The surface covered by the binder runs along the helical C-terminal end of the target and onto neighbouring strands, mixing hydrophobic side chains with charged and polar ones. The target is a ribosomal protein eL8/eL30/eS12/Gadd45 domain-containing protein from Bacillota, possibly one domain of it, and the binder is a 66-residue helical minibinder. Every structure and every effect on binding described here is a computational prediction, with nothing measured.

Target sequence: MNKILSALGLANKAGALAVGTNNVLAAIKSGKARLVVISSDASENTVKLISDKAGYRGIEVLSLTFSMNEIARALGRQRTSAVAITDDNLLAAFNKQLKADKTAIRQIETEMHH

Starting binder: SDYPREEVARLFSQLLRAFDEGDEEAAEAHFDRIERILKEAGSPRARRLYRMIAAFYNAQMEAMNN

This is the structural model for those sequences.
């Protein structure tokens, strides 16, 4: 299982994940959302709606390479196009994994050009 | 450089895009070409770059399939 998807699954099991467009929008409005993640195959309307609402409140939206099916598999749920992380500790764990990927890519690119 | 840097850089960029798109077949194709090129070059630097890219590739592929 992808480490990024595993981090979302852990957040879900800990009760720190709002799953689905309506729940994500509610988490944004209530101020509970810390980060919103949208699937690669979410409709343009869904992306625009969520991005507009999150942007109004200054909440970051991240589009990942994972499809609705891949996210659903990681969460053990039906297909979903969007989730929101609602806990600072689980957000920190998720961001740590993203940072590790960026570091590896940067090191490879440096070696290629060195 | 002791390997075709521009071609490897282009292929690595394509590999990253394939992972961003979830396109496992394309990712495998791009990595296979990178592997062939770097193994044919065979230098210490080419071997180090290969190990770095292979480790990254294997981690990404394992994540996609698990």
């Amino acid at each position: 299982m992808n480490k990024i998807l595993s981090a979302l699954g852990l957040a879900n099991k800990a009760g720190a994940l709002a799953v689905g467009t309506n729940n994500v929008l509610a988490a944004i409005k209530s101020g509970k959302a810390r980060l919103v993640v949208i699937s690669s195959d979410a409709s343009e309307n869904t992306v625009k709606l969520i991005s507009d609402k999150a942007g109004y409140r200054g909440i970051e939206v991240l589009s990942l390479t994972f499809s609705m099916n891949e996210i659903a598999r990681a969460l053990g749920r039906q297909r979903t196009s969007a989730v929101a992380i609602t806990d600072d500790n689980l957000l920190a764990a998720f961001n740590k994994q993203l940072k590790a990927d960026k570091t590896a890519i940067r090191q490879i690119e440096t070696e290629m050009h060195h | 450089s002791d390997y075709p840097r521009e071609e490897v850089a282009r292929l690595f960029s394509q590999l990253l895009r394939a992972f961003d798109e979830g396109d496992e077949e394309a990712a495998e194709a791009h990595f296979d070409r990178i592997e062939r090129i770097l193994k044919e070059a065979g230098s210490p630097r080419a071997r180090r770059l290969y190990r770095m890219i292979a480790a990254f590739y294997n981690a990404q592929m394992e994540a996609m399939n698990n």

The starting binder cannot be placed on the target with confidence. Each candidate adds mutations to the incumbent, the best design so far, and is compared with it. Mutations always refer to the binder.

## Candidate 1

R48K+A63S ranks about level with the starting design, which remains the incumbent. Both mutations are mild changes in helix 3: one keeps a positive charge and the other adds a hydroxyl. Neither design docks convincingly, so there are no contacts to compare.

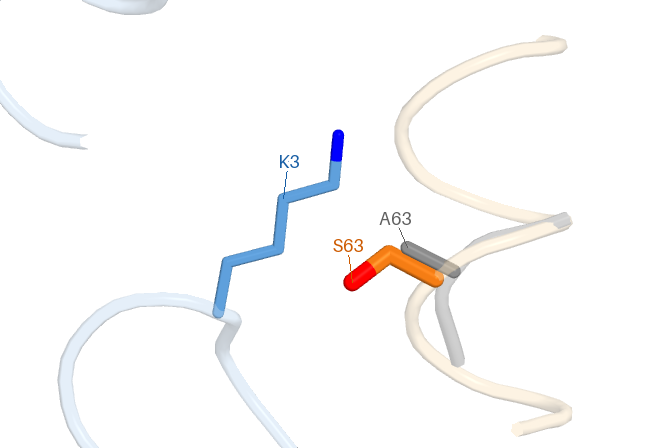
A63S near target K3, with the old binder overlaid on the new pose; in close-ups the old side chain is gray, the new one orange and target residues blue. Throughout, dashed lines are the polar contacts of just the one model drawn; some don't hold up in repeat predictions, and the text doesn't count them.

## Candidate 2

R45Q+E62Y is predicted to bind far better and becomes the incumbent. A defined complex appears, with the two helix 3 mutations at opposite ends of the interface. Binder Q45 hydrogen-bonds to the backbone of target H114. Binder Y62 lies against target L35, E60, L62, N95 and L98, and hydrogen-bonds to N95. An aromatic ring plausibly suits these leucines better than glutamate, which could also be repelled by target E60, though the mutations share the credit.

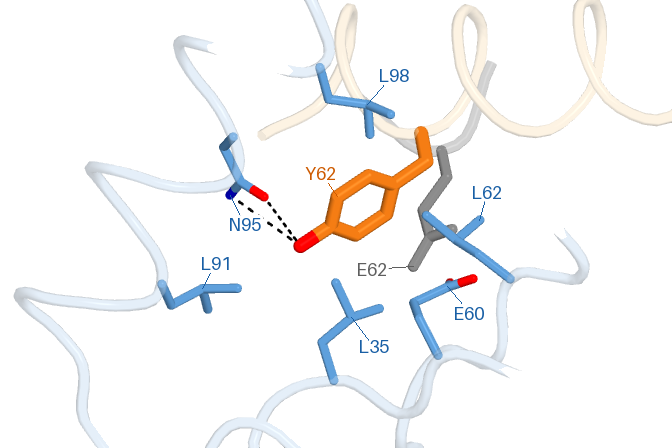
E62Y among target L35, E60, L62, N95 and L98, with the old binder overlaid on the new pose.

## Candidate 3

With D20E+F56Y, predicted affinity increases, and both mutations are carried forward. Binder position 20, in helix 1, has no persistent target contact as either acid. In helix 3, Y56 rests on target I105 and I108 just as F56 did. Tyrosine preserves the ring that covers these isoleucines, but the unchanged contacts do not explain the gain.

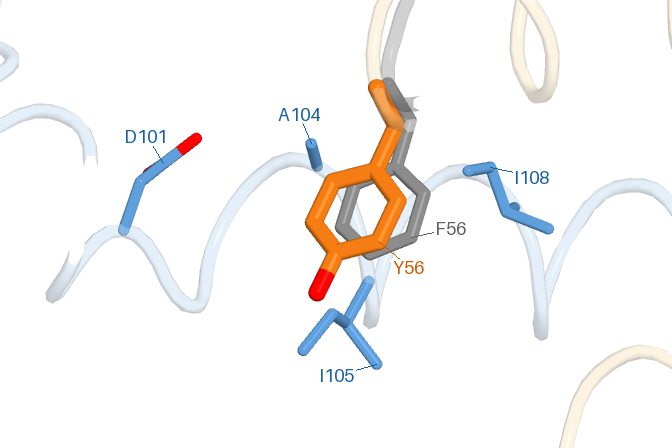
F56Y beside target D101, A104, I105 and I108.

## Candidate 4

R5F+Q60R ranks far lower and has no reliable pose. In the incumbent, binder R5 in helix 1 hydrogen-bonds to the backbone of target M112, and binder Q60 in helix 3 to that of target L98. Phenylalanine cannot make such a bond with its side chain, and arginine may be too long to replace the glutamine.

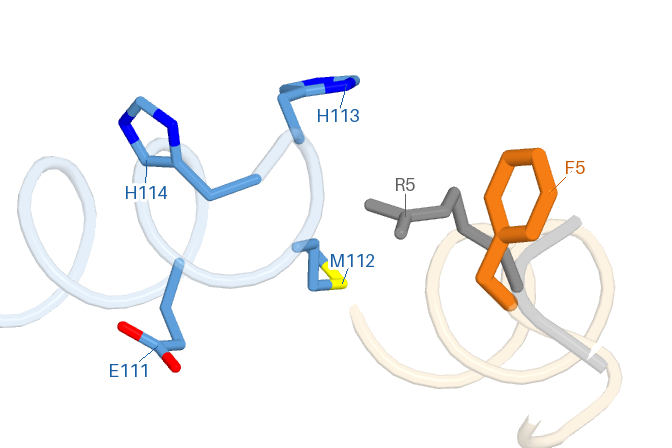
R5F overlaid on the incumbent's pose, near target E111, M112, H113 and H114.

## Candidate 5

Q45R+A59R is predicted to bind worse. Restoring binder R45 trades the hydrogen bond to target H114 for a glancing contact with E111. In helix 3, where A59 rested on target L98, R59 forms a salt bridge with target D101 and hydrogen-bonds to the L98 and D101 backbones. Binder Y56 gains contact with target A104, but binder Q60 loses its bond to L98. The new polar contacts apparently fail to repay the losses.

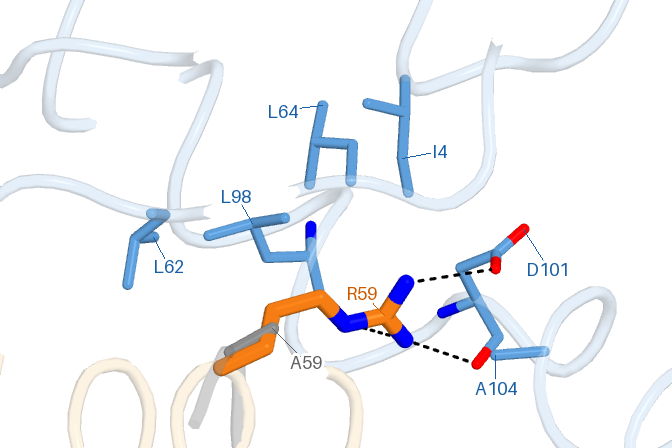
A59R with target L62, L64, L98, D101 and A104.

## Candidate 6

Predicted affinity decreases sharply with V8F+A63G, and the placement becomes uncertain. Binder V8 in helix 1 only grazes target M112, while binder A63 sits against target K99. Phenylalanine may crowd its surroundings, and glycine both removes a contacting methyl group and tends to destabilize helices. Either could be responsible.

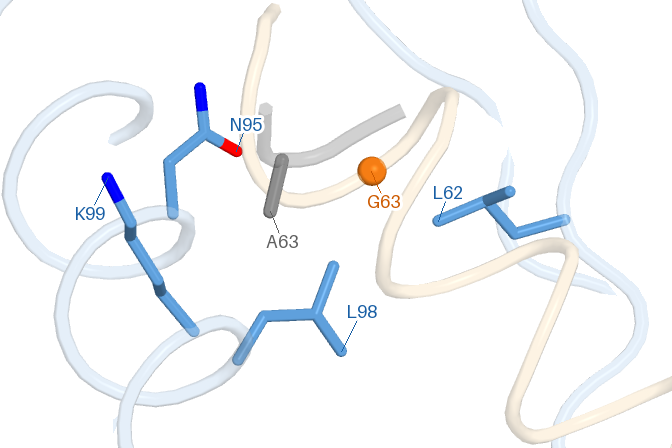
A63G overlaid on the incumbent's pose, near target L62, N95, L98 and K99.

## Candidate 7

R5N+R48Y is predicted to bind much worse, with no well-defined complex. Binder R48 in helix 3 lies along target E111 and forms a salt bridge with it, which neutral tyrosine cannot do. Asparagine at binder position 5 can donate hydrogen bonds, but may be too short to reach the target M112 backbone as arginine does.

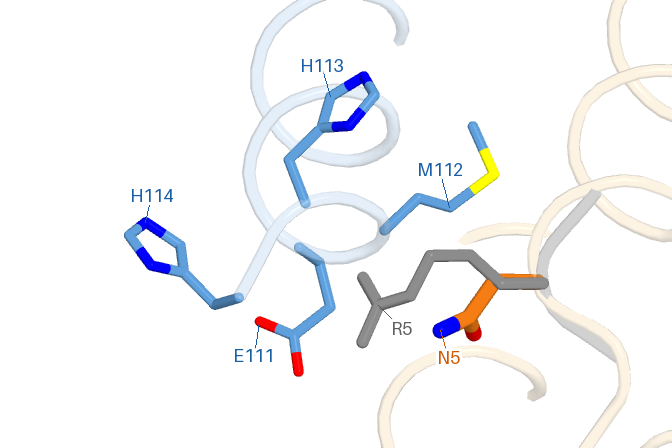
R5N overlaid on the incumbent's pose, near target E111, M112, H113 and H114.

## Candidate 8

R5V+Y56W ranks far below the incumbent and does not settle on the target. Valine removes the group through which binder R5 bonds to the target M112 backbone. Tryptophan keeps binder position 56 aromatic, but may be too broad for its place on target I105 and I108. Each replacement of R5 so far accompanies a lost pose, so the tryptophan cannot be judged separately.

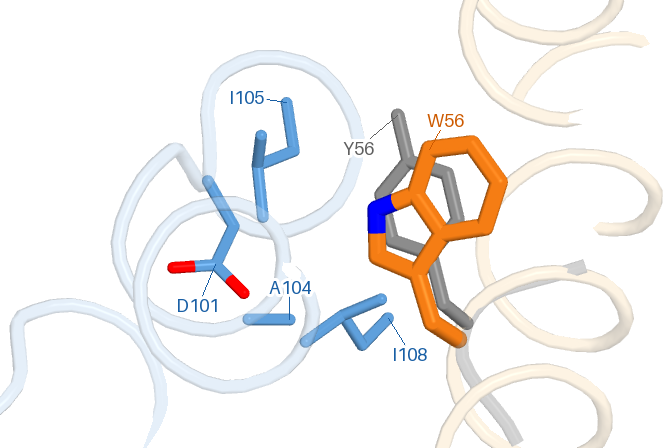
Y56W overlaid on the incumbent's pose, beside target D101, A104, I105 and I108.

## Candidate 9

For I53W+A63R, predicted affinity decreases steeply, and no dependable pose remains. Binder I53 in helix 3 contacts target I108, and binder A63 contacts target K99. Both replacements are much larger and may prevent helix 3 from lying close. The arginine also brings a positive charge toward the target's lysine.

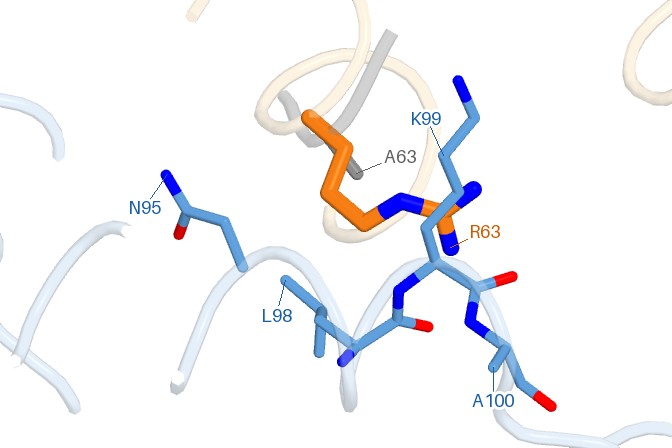
A63R overlaid on the incumbent's pose, near target N95, L98, K99 and A100.

## Candidate 10

L49G+Y62A is predicted to bind far worse and cannot be docked with confidence. Binder L49 in helix 3 covers target E111 and M112, while binder Y62 fills the site around target L35, L62 and L98 and bonds to N95. Truncating both probably strips too much packing from the two ends of the interface, and glycine may also loosen the helix.

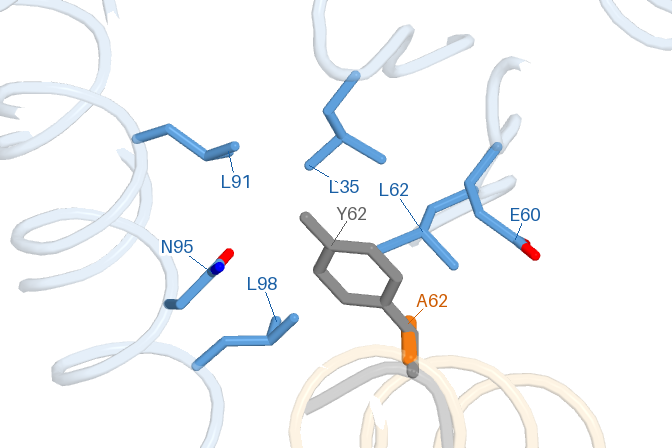
Y62A overlaid on the incumbent's pose, among target L35, E60, L62, N95 and L98.

## Candidate 11

F12N+Q60F ranks much lower, although it still docks. In helix 1, binder F12 spans target I108 and M112, whereas the smaller, polar N12 reaches only M112. Binder F60 makes no lasting contact in place of the glutamine's hydrogen bond to target L98. Binder Y56 picks up target A104, which seems little compensation for the lost packing and bond.

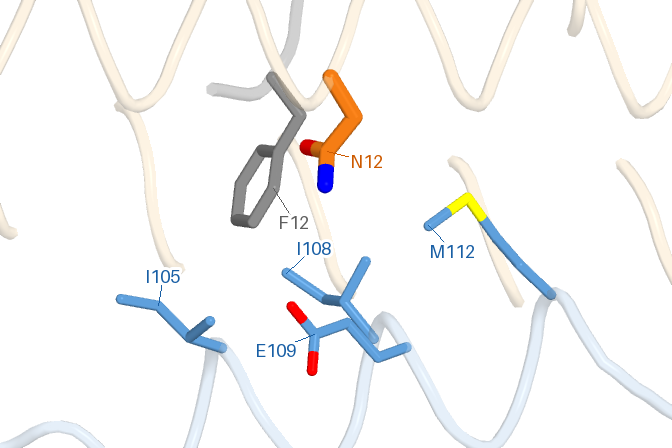
F12N beside target I105, I108, E109 and M112.

## Candidate 12

A large decrease in predicted affinity follows I53R+A63F, and the pose is no longer trustworthy. Arginine puts a charge where binder I53 met hydrophobic target I108, a likely penalty if it is buried. Phenylalanine adds considerable bulk where binder A63 met target K99, and may not fit there.

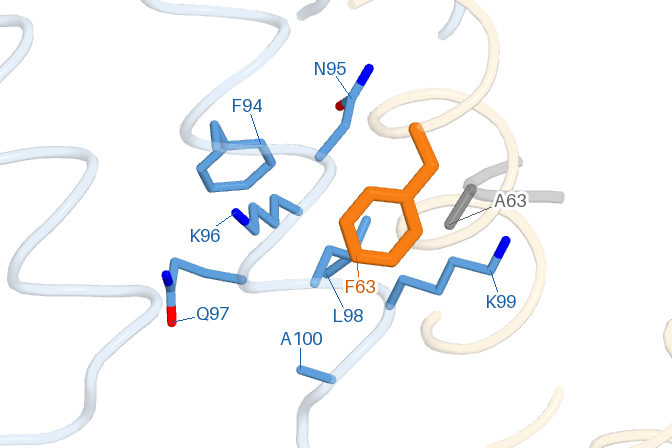
A63F overlaid on the incumbent's pose, near target N95, L98, K99 and A100.

## Candidate 13

F12V+A63Q is predicted to bind worse. Binder V12 keeps target M112 but loses I108, as asparagine did, suggesting that this position needs reach as well as hydrophobicity. Binder Q63 touches target L98 in addition to K99, and binder Y56 gains target A104. However, binder A59 and Q60 both lose their contacts with L98, so the longer side chain may displace its neighbours.

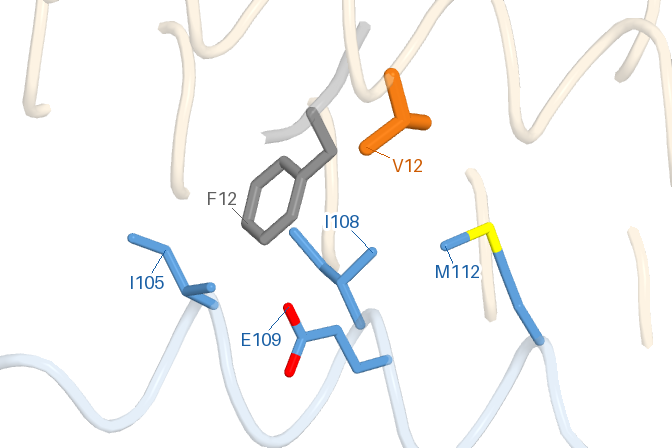
F12V beside target I105, I108, E109 and M112.

## Candidate 14

Y56F+A59R ranks far lower. Binder F56 keeps target I105 and I108 and adds A104, so the ring stays engaged. Binder R59 gives up alanine's contact with target L98 and merely brushes A104, without the salt bridge seen in candidate 5. Binder Q60 again loses its bond to L98. Both candidates carrying R59 show that loss, which suggests that a long side chain here disturbs the fit.

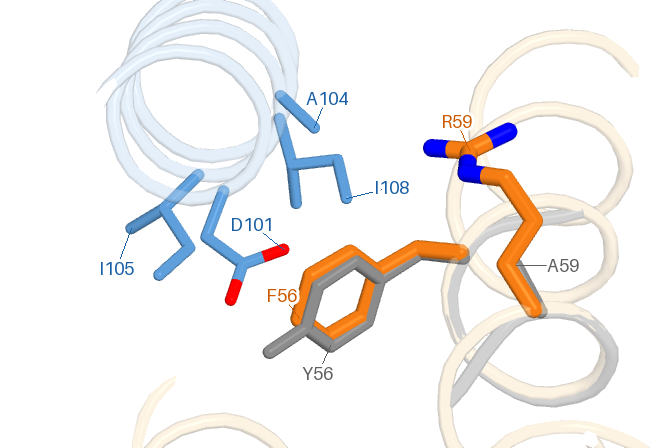
Y56F+A59R near target D101, A104, I105 and I108, with the old binder overlaid on the new pose.

## Candidate 15

With F12V+Y62I, predicted affinity decreases greatly. Binder V12 again loses target I108. Binder I62 retains target E60 and L62, but loses L35, L98 and N95, including the hydrogen bond. New contacts from binder Y56 to target A104 and binder A63 to target L98 do not offset this. The drop exceeds that of candidate 13, which also carries V12, hinting that isoleucine is a poor substitute for tyrosine.

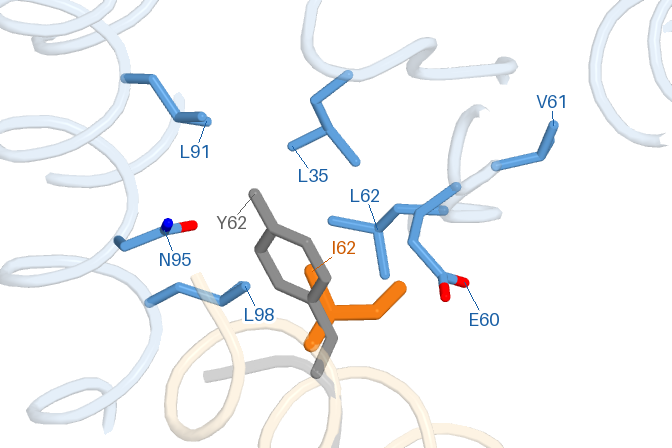
Y62I among target L35, E60, L62, N95 and L98.

## Candidate 16

F12K+L16F is predicted to bind much worse and yields no credible complex. Both positions lie in helix 1, where binder F12 covers target I108 and M112 and binder L16 meets target I105. Lysine brings a charge to this hydrophobic strip, and phenylalanine may overfill the leucine's space.

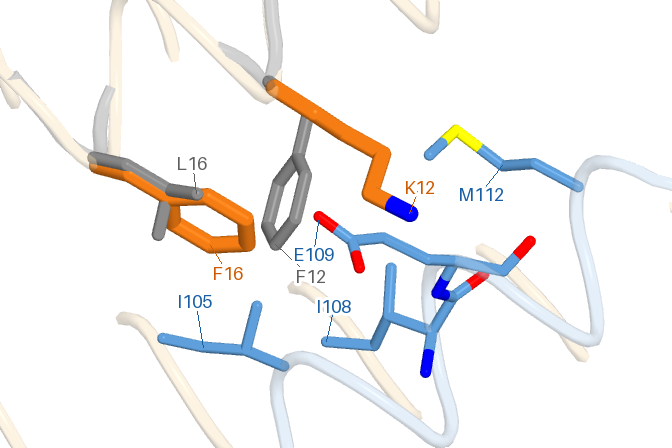
F12K+L16F overlaid on the incumbent's pose, beside target I105, I108, E109 and M112.

## Candidate 17

E21R+A55N ranks higher and becomes the incumbent. Binder position 21 in helix 1 has no consistent target contact before or after the charge reversal. In helix 3, A55 only skimmed target S63 and T65, whereas N55 sits against S63. Binder Y56 adds target A104, and binder A63 adds target L98. A modest polar side chain may suit this polar edge, but an indirect contribution from R21 cannot be excluded.

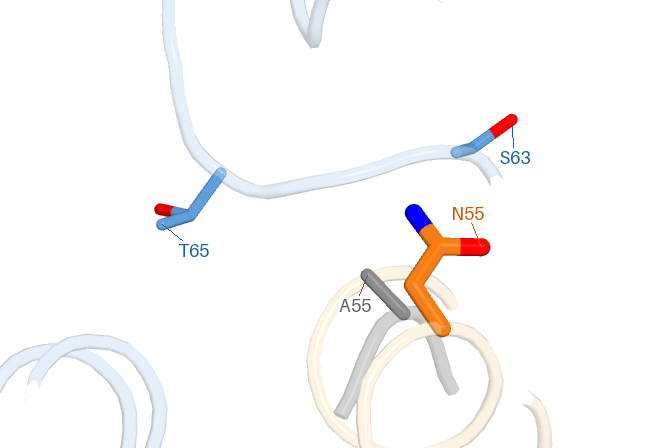
A55N next to target S63 and T65.

## Candidate 18

Predicted affinity decreases markedly with Y56F+Y62E, and the binder shifts on the target. Binder F56 still covers target A104, I105 and I108, but binder E62 holds none of the tyrosine's contacts. Binder E20 now meets target T65, while binder N55 leaves target S63 and binder A59 and Q60 leave target L98. This pattern suggests that Y62 anchors its end of helix 3.

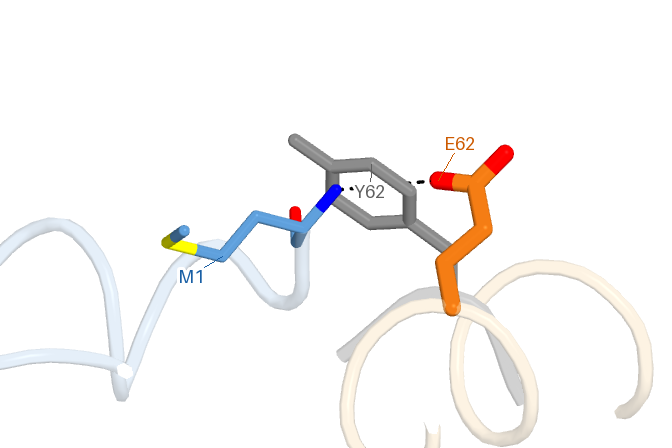
Y62E with target M1, with the old binder overlaid on the new pose.

## Candidate 19

F12M+I53L is predicted to bind far worse, and its position on the target is unresolved. In the incumbent, binder F12 spans target I105, I108 and M112, and binder I53 also meets I108. Both replacements remain hydrophobic, so shape is the likelier problem: methionine lacks the flat ring, and leucine branches at a different point from isoleucine.

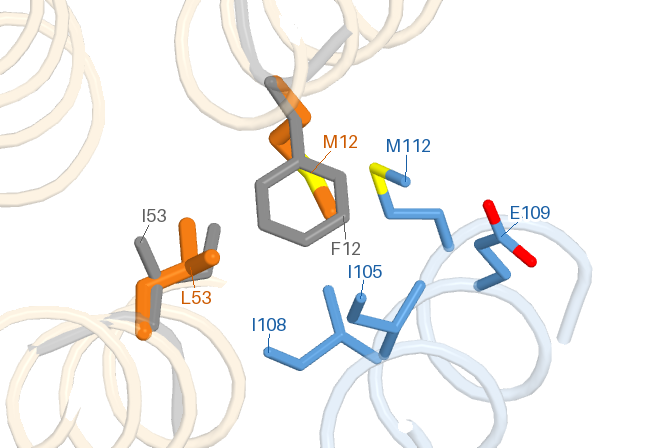
F12M+I53L overlaid on the incumbent's pose, beside target I105, I108, E109 and M112.

## What the target favors

The best design is candidate 17, carrying D20E+E21R+R45Q+A55N+F56Y+E62Y. It ranks far higher than the start and has a confidently predicted interface.

Final binder: SDYPREEVARLFSQLLRAFERGDEEAAEAHFDRIERILKEAGSPQARRLYRMIANYYNAQMYAMNN

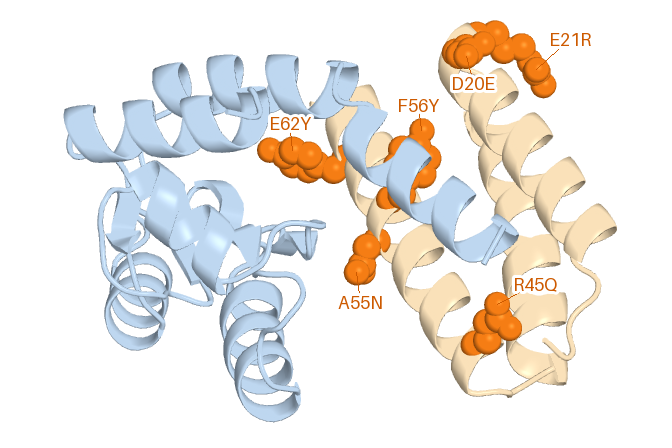
The final complex, with the target pale blue, the binder pale orange and side chains that differ from the start as orange spheres.

The predictions favor a binder that covers two hydrophobic patches, though the paired mutations make each single-position preference an inference. The patch around target L35, L62 and L98 favors tyrosine at binder position 62, supplying both a ring and a hydrogen bond to target N95. The strip of target I105, I108 and M112 favors aromatic F12 and Y56 on the binder, supported by L16, L49, M52 and I53.

Around these patches, the favored binder has R5 and Q45 bonding to the target's C-terminal backbone, R48 pairing with target E111, Q60 bonding to the target L98 backbone, and N55 against target S63. Alanines at binder positions 59 and 63 appear to let helix 3 lie close to target L98 and K99.

The predictions disfavor smaller or charged residues at binder positions 12 and 62, bulk at 59 and 63, glycine in helix 3, and replacements of R5, I53 or Q60. Even conservative hydrophobic swaps can be costly, and a new salt bridge may not make up for the contacts it displaces.